A methionine, with its long, flexible, sulfur-bearing side chain, sits in a loop of the target, a cytochrome c5 family protein from Spongiibacter. Nearby lie a second methionine, two consecutive prolines and a run of mostly small residues. Our binder is a 115-residue nanobody modelled against this patch.

Target sequence: MKIWPIPVGVMLLWCAPFVGAETGKSGEEVYQAICQACHASGVGNAPVMGDPVAWSSRAEAGMEALYDHAINGLSDKGVMPPMGMCMQCSEEEVKAAVDYILEQSR

Starting nanobody: QVQLQESGGGLVQAGGSLRLSCAVSGIDFDLAFMYWYRQAPGKQRELVAIIGPLDITNYADSAKGRFTISRDNTKNTVYLQMDNLKPEDTAVYYCNAYSSRGRYWGQGTQVTVSS

Co-folded model of the target and the binder:
Amino acid sequence: MKIWPIPVGVMLLWCAPFVGAETGKSGEEVYQAICQACHASGVGNAPVMGDPVAWSSRAEAGMEALYDHAINGLSDKGVMPPMGMCMQCSEEEVKAAVDYILEQSR
Amino acid sequence: QVQLQESGGGLVQAGGSLRLSCAVSGIDFDLAFMYWYRQAPGKQRELVAIIGPLDITNYADSAKGRFTISRDNTKNTVYLQMDNLKPEDTAVYYCNAYSSRGRYWGQGTQVTVSS
Repeated sequence: MKIWPIPVGVMLLWCAPFVGAETGKSGEEVYQAICQACHASGVGNAPVMGDPVAWSSRAEAGMEALYDHAINGLSDKGVMPPMGMCMQCSEEEVKAAVDYILEQSR
Repeated sequence: QVQLQESGGGLVQAGGSLRLSCAVSGIDFDLAFMYWYRQAPGKQRELVAIIGPLDITNYADSAKGRFTISRDNTKNTVYLQMDNLKPEDTAVYYCNAYSSRGRYWGQGTQVTVSS
């Protein structure tokens, strides 16, 4: 009596699908939804979008520092809360909002 | 010295209401971002609501429409009004401040919602 081995038909090279960001909100959309509450008028000493002096000096630390501060928060020169208070944003969406603010502040 | 002191927790029937308070000292409260978190038994702590300067707010989906965060800068106090409570809202609720002096936690207050 021969027992047939179970066929090992495994697709080894199909990795799990990367579930990309479902909505992929633009930097402008994220900014308008939450970031403008502080960055449009300078609440809490927030640097104002459209002020090239404020933003050029902060950009001197590099883009990775700006992204880190937006994602993880900054409290030593004013209070920037983690993720800018956005509870439904991805890190990539928050970075897109940083890019938008800098673009509008040249 | 920074202090966060929660109060207002307790036992309540489903459908009922509670108001949590968190009295804060030792930070610049007017410029602080105030948070409510909760942690149910055996679960990770989760963010419930945020209130920033000028009463800018945001809520977790589980809290929207039922919970209201507010602040009184004259009393250095943040509140969480919890309405239409459900058994799944049973947790220890923690106050948290994000301020120029750093991030600080309260000791928590127990909320128990009976079915």

Every structure and binding outcome here is a computational prediction, not a measurement. Residues are numbered sequentially along each chain, without an antibody numbering scheme.

In the starting model, the binder's L47, I50, I56 and N58 gather around the target's methionines, M85 and M87. The binder's F33, in CDR1, spans target V79, P81 and M85, while its Y98, in CDR3, lies along the target loop from G73 to P82. Replacements are always in the binder, and each variant is built on the best design so far.

## Aspartate at 33, serine at 59

True or false: F33D+Y59S is predicted to bind less tightly than the starting design. True, far less tightly, and we keep the original.

F33 rested on target V79, P81 and M85, and the backbone of Y59 hydrogen-bonded to target Q88. The variant cannot be placed on the target with confidence. A charge against that nonpolar patch is a plausible cause, though the two replacements are not separated here.

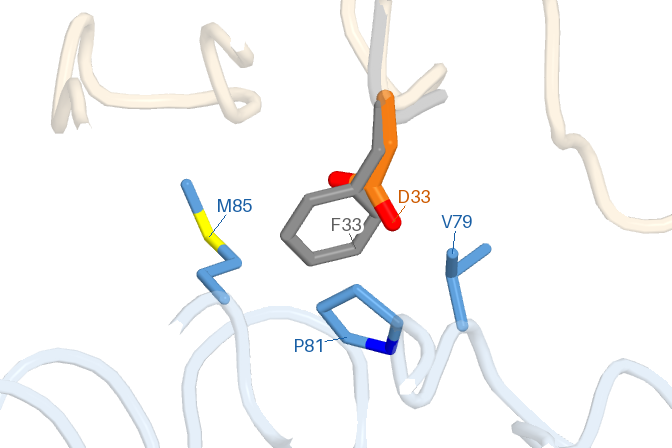
F33D beside target V79, P81 and M85, with the old side chain gray, the new one orange and target residues blue. In every panel, a dashed line is a polar contact in that particular model; the description keeps to bonds found in a majority of the models.

## Two rings in CDR2

Is it true that G52F+L54P and the starting design bind about equally in the model? No, the variant binds much worse.

G52 only grazed target M85, while L54 leaned on target V43. No reliable binding arrangement emerges afterwards. Phenylalanine may not fit where glycine did, or proline may distort the loop.

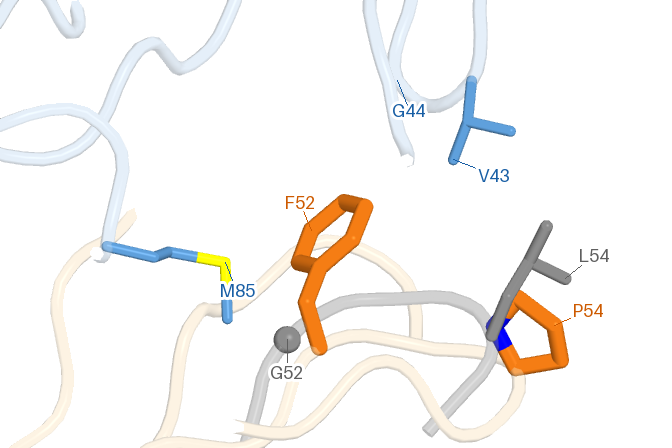
G52F+L54P with target V43, G44 and M85.

## Alanine at 99

Does S99A cost us any predicted binding? No, binding holds, though without a gain we stay with serine.

Either side chain just brushes target S75 and V79, suggesting that the hydroxyl does little. A backbone hydrogen bond appears between binder R101 and target S75, with no evident benefit.

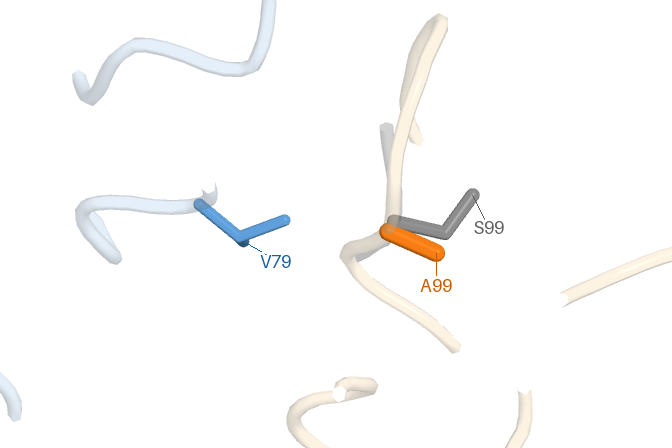
S99A next to target V79.

## Tryptophan at 98

Does Y98W undermine what the starting design already does well? No, it builds on it: predicted binding improves, making this the best design so far.

Tyrosine lay against target G73, L74, S75, V79, P81 and P82 and hydrogen-bonded to the backbone of L74. Tryptophan keeps all that packing except V79 and bonds to the backbone of target M80 instead. Its broader ring probably covers the loop better, and its ring NH is a natural partner for a backbone carbonyl.

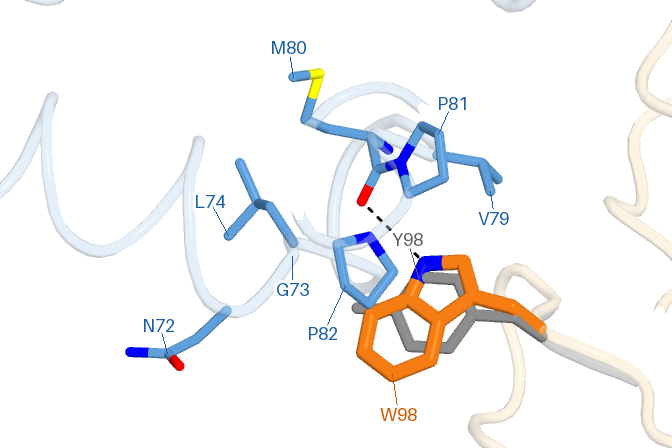
Y98W among target N72, G73, L74, V79, M80, P81 and P82.

## Shifting an arginine along CDR3

True or false: adding S100R+R101G loosens the modelled binding. False; it tightens, and both replacements carry forward.

S100 hardly reached the target, and R101 had no consistent partner. Now R100 hydrogen-bonds to the backbone of target D76, G101 pairs backbone to backbone with target S75, and binder W98 adds a bond to the backbone of target L74. Glycine's flexibility may let CDR3 settle against the target loop, but neither replacement can claim the gain alone.

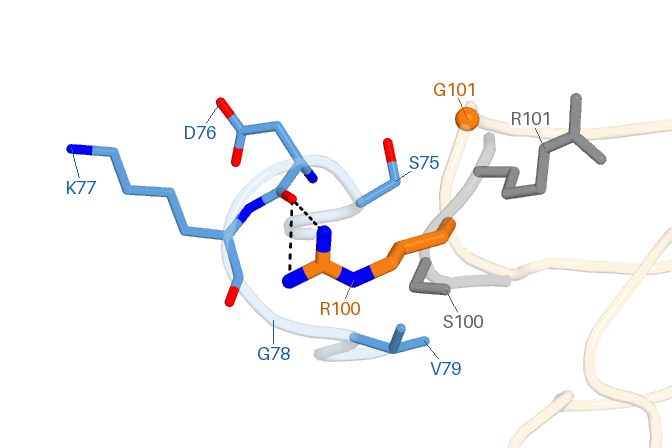
S100R+R101G along target S75, D76, K77, G78 and V79.

## Aspartate at 59, asparagine at 102

Should we expect Y59D+G102N to bind about as well as the best design so far? No, it is predicted to be far worse.

Y59 by now only skimmed target M87 and Q88, while the backbone of G102 bonded to target S75. Neither new residue holds a contact, and binder W98 and R100 lose their hydrogen bonds to target L74, M80 and D76. Losses concentrated in CDR3 hint that the loop needs glycine at 102, although D59 may contribute.

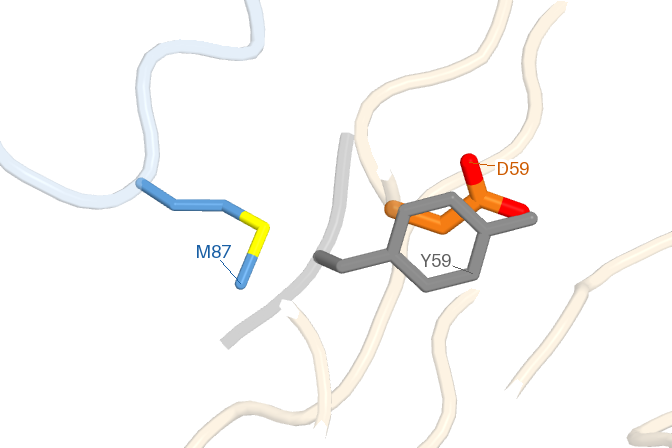
Y59D beside target M87.

## Alanine at 99 in a changed loop

Does S99A cost anything now that its neighbours are different? No, computed binding is about level, and serine stays.

The light touch on target S75 and V79 is unchanged, so the hydroxyl again looks dispensable.

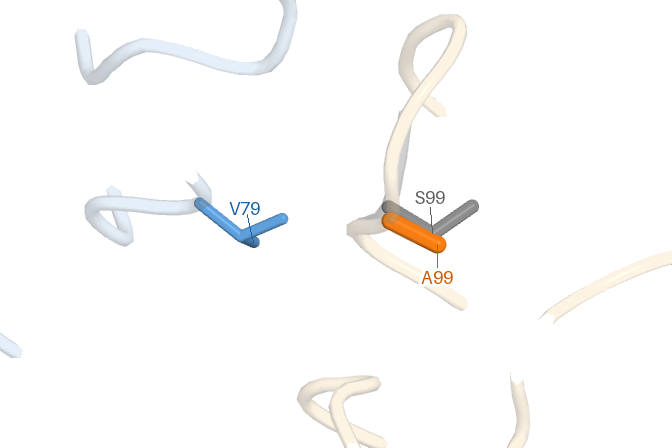
S99A with target V79.

## Exchanging nonpolar residues at 31 and 54

Does L31F+L54I undermine the best design so far? No, it keeps pace in the prediction, but is not adopted.

L31 was at the fringe of target G44 and V79, and the larger F31 settles onto G44. I54 meets target V43 just as leucine did. This edge seems to accept other nonpolar shapes without rewarding them.

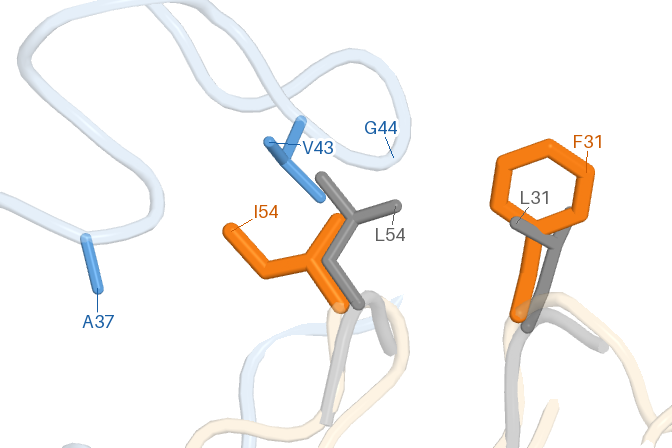
L31F+L54I near target A37, V43 and G44.

## Lysine at 100

True or false: R100K is expected to bind less tightly. False; binding is roughly equal, and we keep arginine.

Lysine gives up the hydrogen bond to the backbone of target D76 and makes only glancing contact with S75, D76 and V79. That bond is apparently not essential. Both side chains are positive, which may suit the acidic D76.

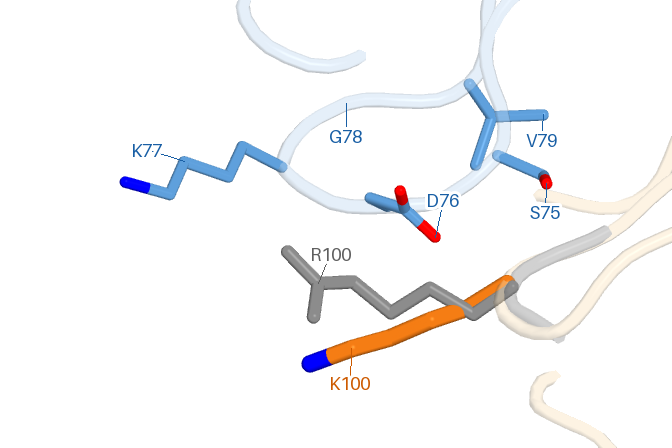
R100K along target S75, D76, K77, G78 and V79.

## Serine at 59, lysine at 99

Is it true that Y59S+S99K binds about as well as the best design so far? No, its predicted binding is worse.

S59 gains a backbone hydrogen bond to target Q88, and K99 stays as loosely associated with target S75 and V79 as serine was. However, binder W98 loses its bond to target L74. A long lysine next door might nudge the tryptophan, though removing Y59 could also matter.

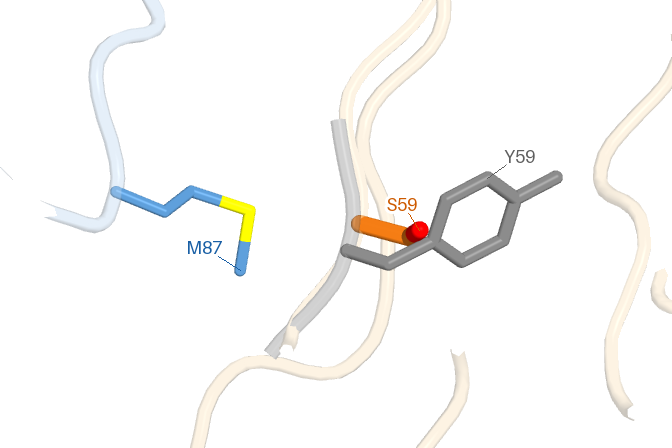
Y59S beside target M87.

## Tyrosine at 50

Does I50Y cost us binding in the model? Yes, a great deal.

I50 nestled against target M85 and M87, and with tyrosine there is no trustworthy model of the complex. The likely explanation is that a long, rigid ring with a polar tip cannot fit the space isoleucine fills beside the methionines.

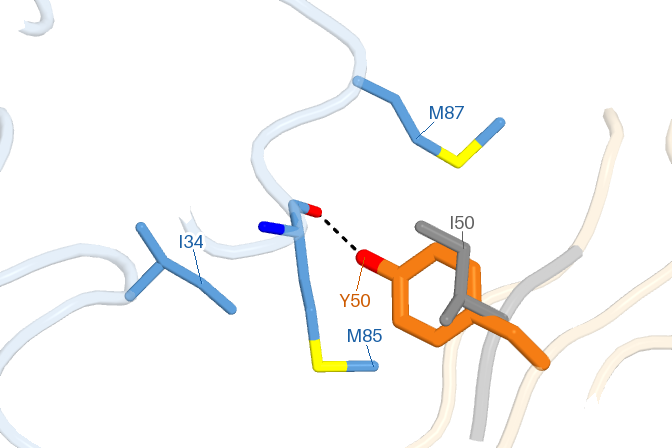
I50Y with target I34, M85 and M87.

## Threonine at 99

Does S99T undermine the predicted binding? No, it keeps pace, leaving the best design so far unchanged.

Threonine adds a methyl group but, like serine, scarcely meets target S75 and V79. Small residues seem interchangeable here.

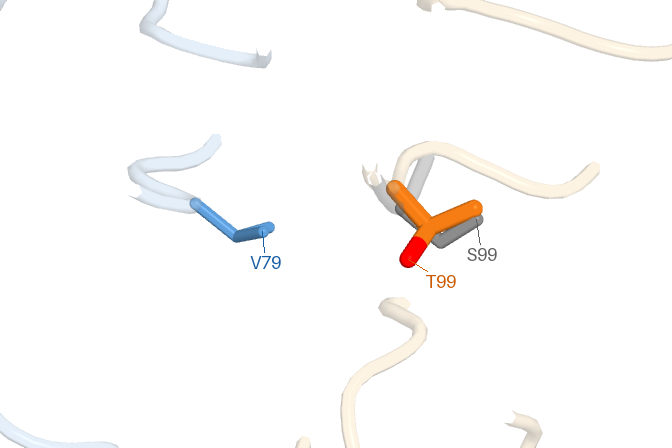
S99T next to target V79.

## Leucine at 53, serine at 103

True or false: P53L+R103S weakens the computed binding. False; it is roughly equal, and neither replacement is kept.

L53 presses on target V43, which proline only brushed. S103 loses arginine's faint contact with target P82, and binder I56 no longer lies against target M85. These gains and losses may simply cancel.

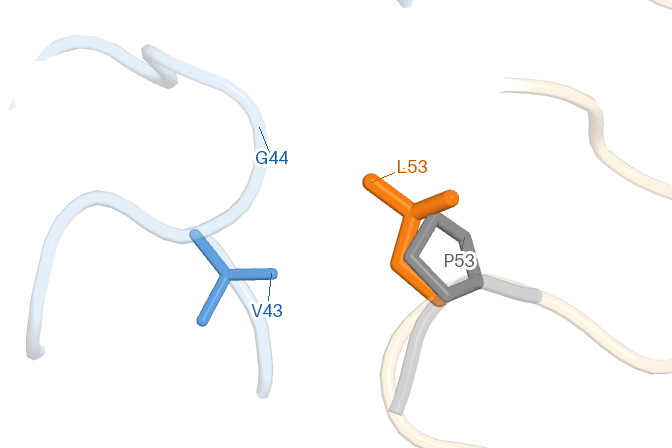
P53L near target V43 and G44.

## Leucine at 50

Leucine and isoleucine are isomers, so does I50L bind about as well as the best design so far? No, it is predicted to bind worse.

Both residues sit against target M85 and M87, so the contacts alone do not explain the drop. Together with I50Y, it suggests that shape matters here, perhaps isoleucine's branching close to the backbone.

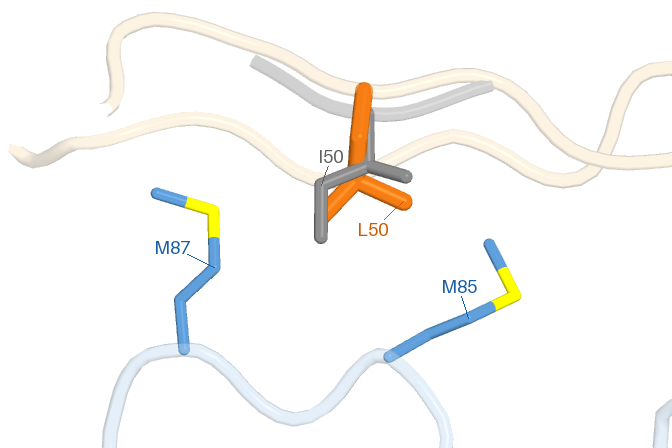
I50L against target M85 and M87.

## Charges at 35 and 58

Does Y35R+N58D cost us any predicted binding? Yes, the loss is large.

Y35 lightly touched target P81 and P82. N58 hydrogen-bonded to the backbone of target M85 and rested on M87. The variant finds no convincing position on the target. Aspartate cannot donate a hydrogen bond as asparagine's amide can, and arginine brings charge near nonpolar prolines, so either could be responsible.

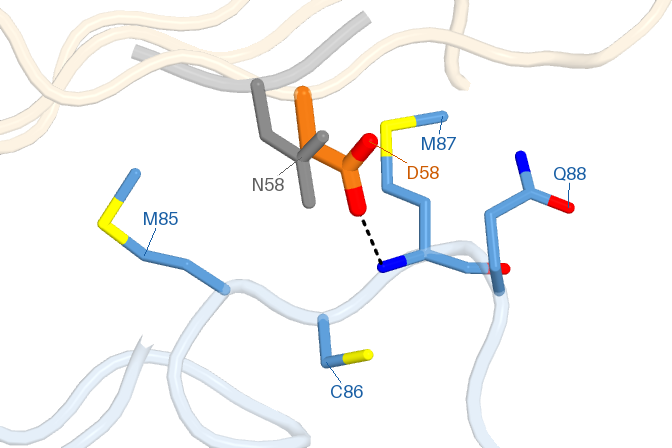
N58D beside target M85, C86, M87 and Q88.

## Leucine at 99, tyrosine at 102

Does S99L+G102Y undermine the best design so far? Yes, predicted binding falls sharply.

Neither new residue keeps a steady hold on the target, so the backbone bond from G102 to target S75 is gone. Binder W98 loses its bonds to target L74 and M80 and its packing on S75. New packing, of W98 on target M80 and binder N58 on target I34, does not compensate. Both variants lacking G102 disturb CDR3, though neither changes it alone.

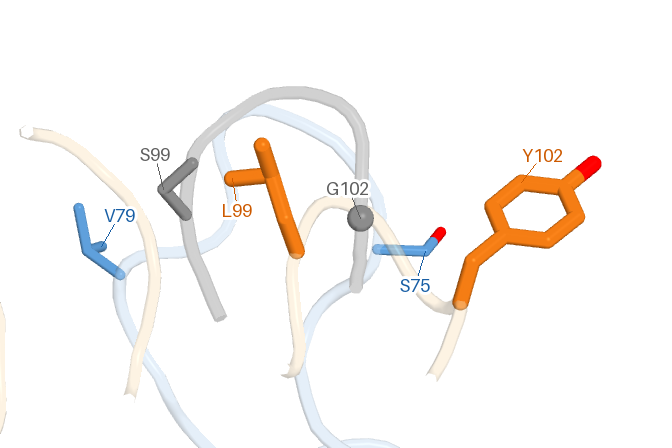
S99L+G102Y with target S75 and V79.

## Leucines at 56 and 101

True or false: I56L+G101L is modelled to bind less tightly. True, by a wide margin.

L56 preserves isoleucine's contacts with target A37 and M85. L101 loses glycine's backbone pairing with target S75, and the bonds from binder W98 to target L74 and binder R100 to target D76 vanish too. This points toward position 101, where leucine may restrict the loop's shape, without proving it.

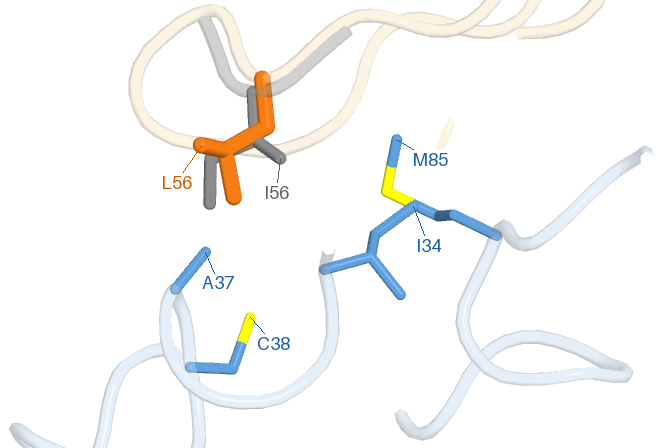
I56L among target I34, A37, C38 and M85.

## Proline at 56, aspartate at 57

Is it true that I56P+T57D and the best design so far bind about equally? No, the variant is predicted to bind better, and both replacements carry forward.

P56 keeps the contact with target A37 but gives up M85, while D57, like threonine, only grazes target I34 and M85. The contacts do not account for the gain. Proline might stiffen CDR2 in a useful shape, but the aspartate could matter just as much.

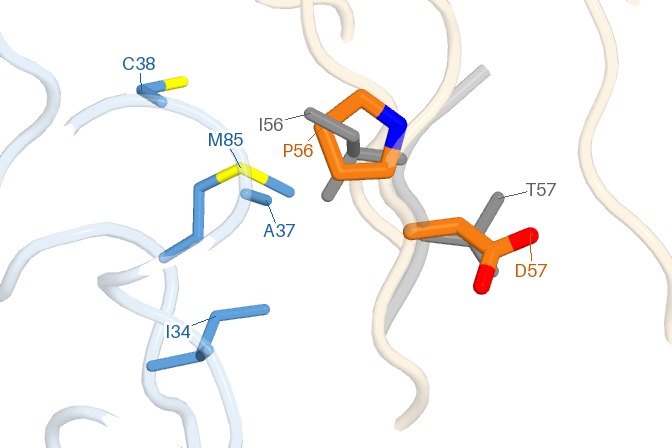
I56P+T57D among target I34, A37, C38 and M85.

## Threonine at 53, alanine at 99

Does P53T+S99A cost us anything? Yes, much of the predicted binding is lost, and the pair is dropped.

Position 53 still skims target V43, and 99 still skims target S75 and V79, but binder P56 comes away from target A37. Since S99A was harmless in earlier designs, suspicion falls on P53T. Leucine was tolerated at 53 before, so any problem may be specific to threonine or to the altered CDR2.

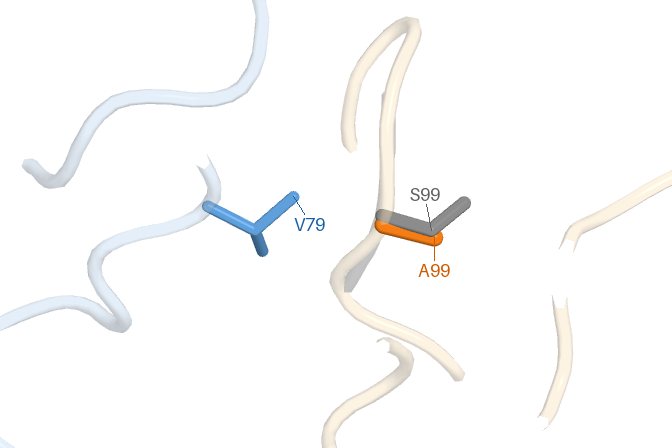
S99A beside target V79.

## What this target wants

The best design overall carries I56P+T57D+Y98W+S100R+R101G. It is predicted to bind far better than the starting nanobody, with a confidently modelled interface.

Final sequence: QVQLQESGGGLVQAGGSLRLSCAVSGIDFDLAFMYWYRQAPGKQRELVAIIGPLDPDNYADSAKGRFTISRDNTKNTVYLQMDNLKPEDTAVYYCNAWSRGGRYWGQGTQVTVSS

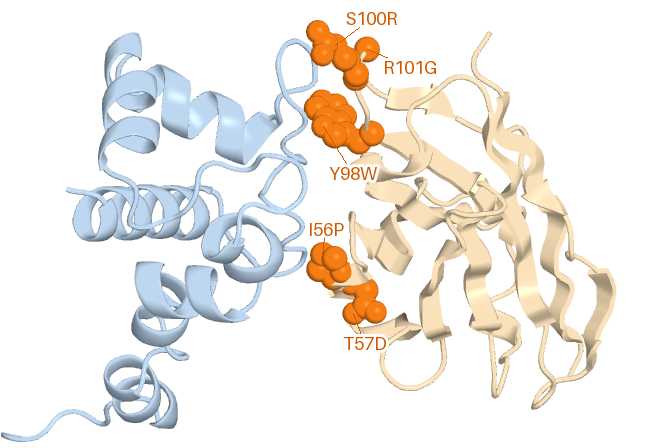
The whole final complex, with the target pale blue, the binder pale orange and side chains that differ from the start as orange spheres.

Along the target loop from G73 to P82, the predictions favor a broad aromatic ring and hydrogen bonds to the backbone. Binder W98 supplies both, and is the only replacement that improves predicted binding on its own. The rest of CDR3 does well with a small residue at 99, arginine or lysine at 100, and glycines at 101 and 102.

Around the target's methionines, the predictions favor closely fitting nonpolar side chains: the binder's F33, L47 and specifically isoleucine at 50. Binder N58 adds a bond to the backbone of target M85, and the backbone of Y59 reaches target Q88. At the edge, leucine or isoleucine at 54 covers target V43, and P56, favored together with D57, meets target A37.

The predictions argue directly against leucine or tyrosine at binder position 50. With less certainty, because these changes came in pairs, they also argue against charge at 33, 35 or 58, phenylalanine at 52 with proline at 54, threonine at 53, and larger residues in place of the glycines at 101 and 102.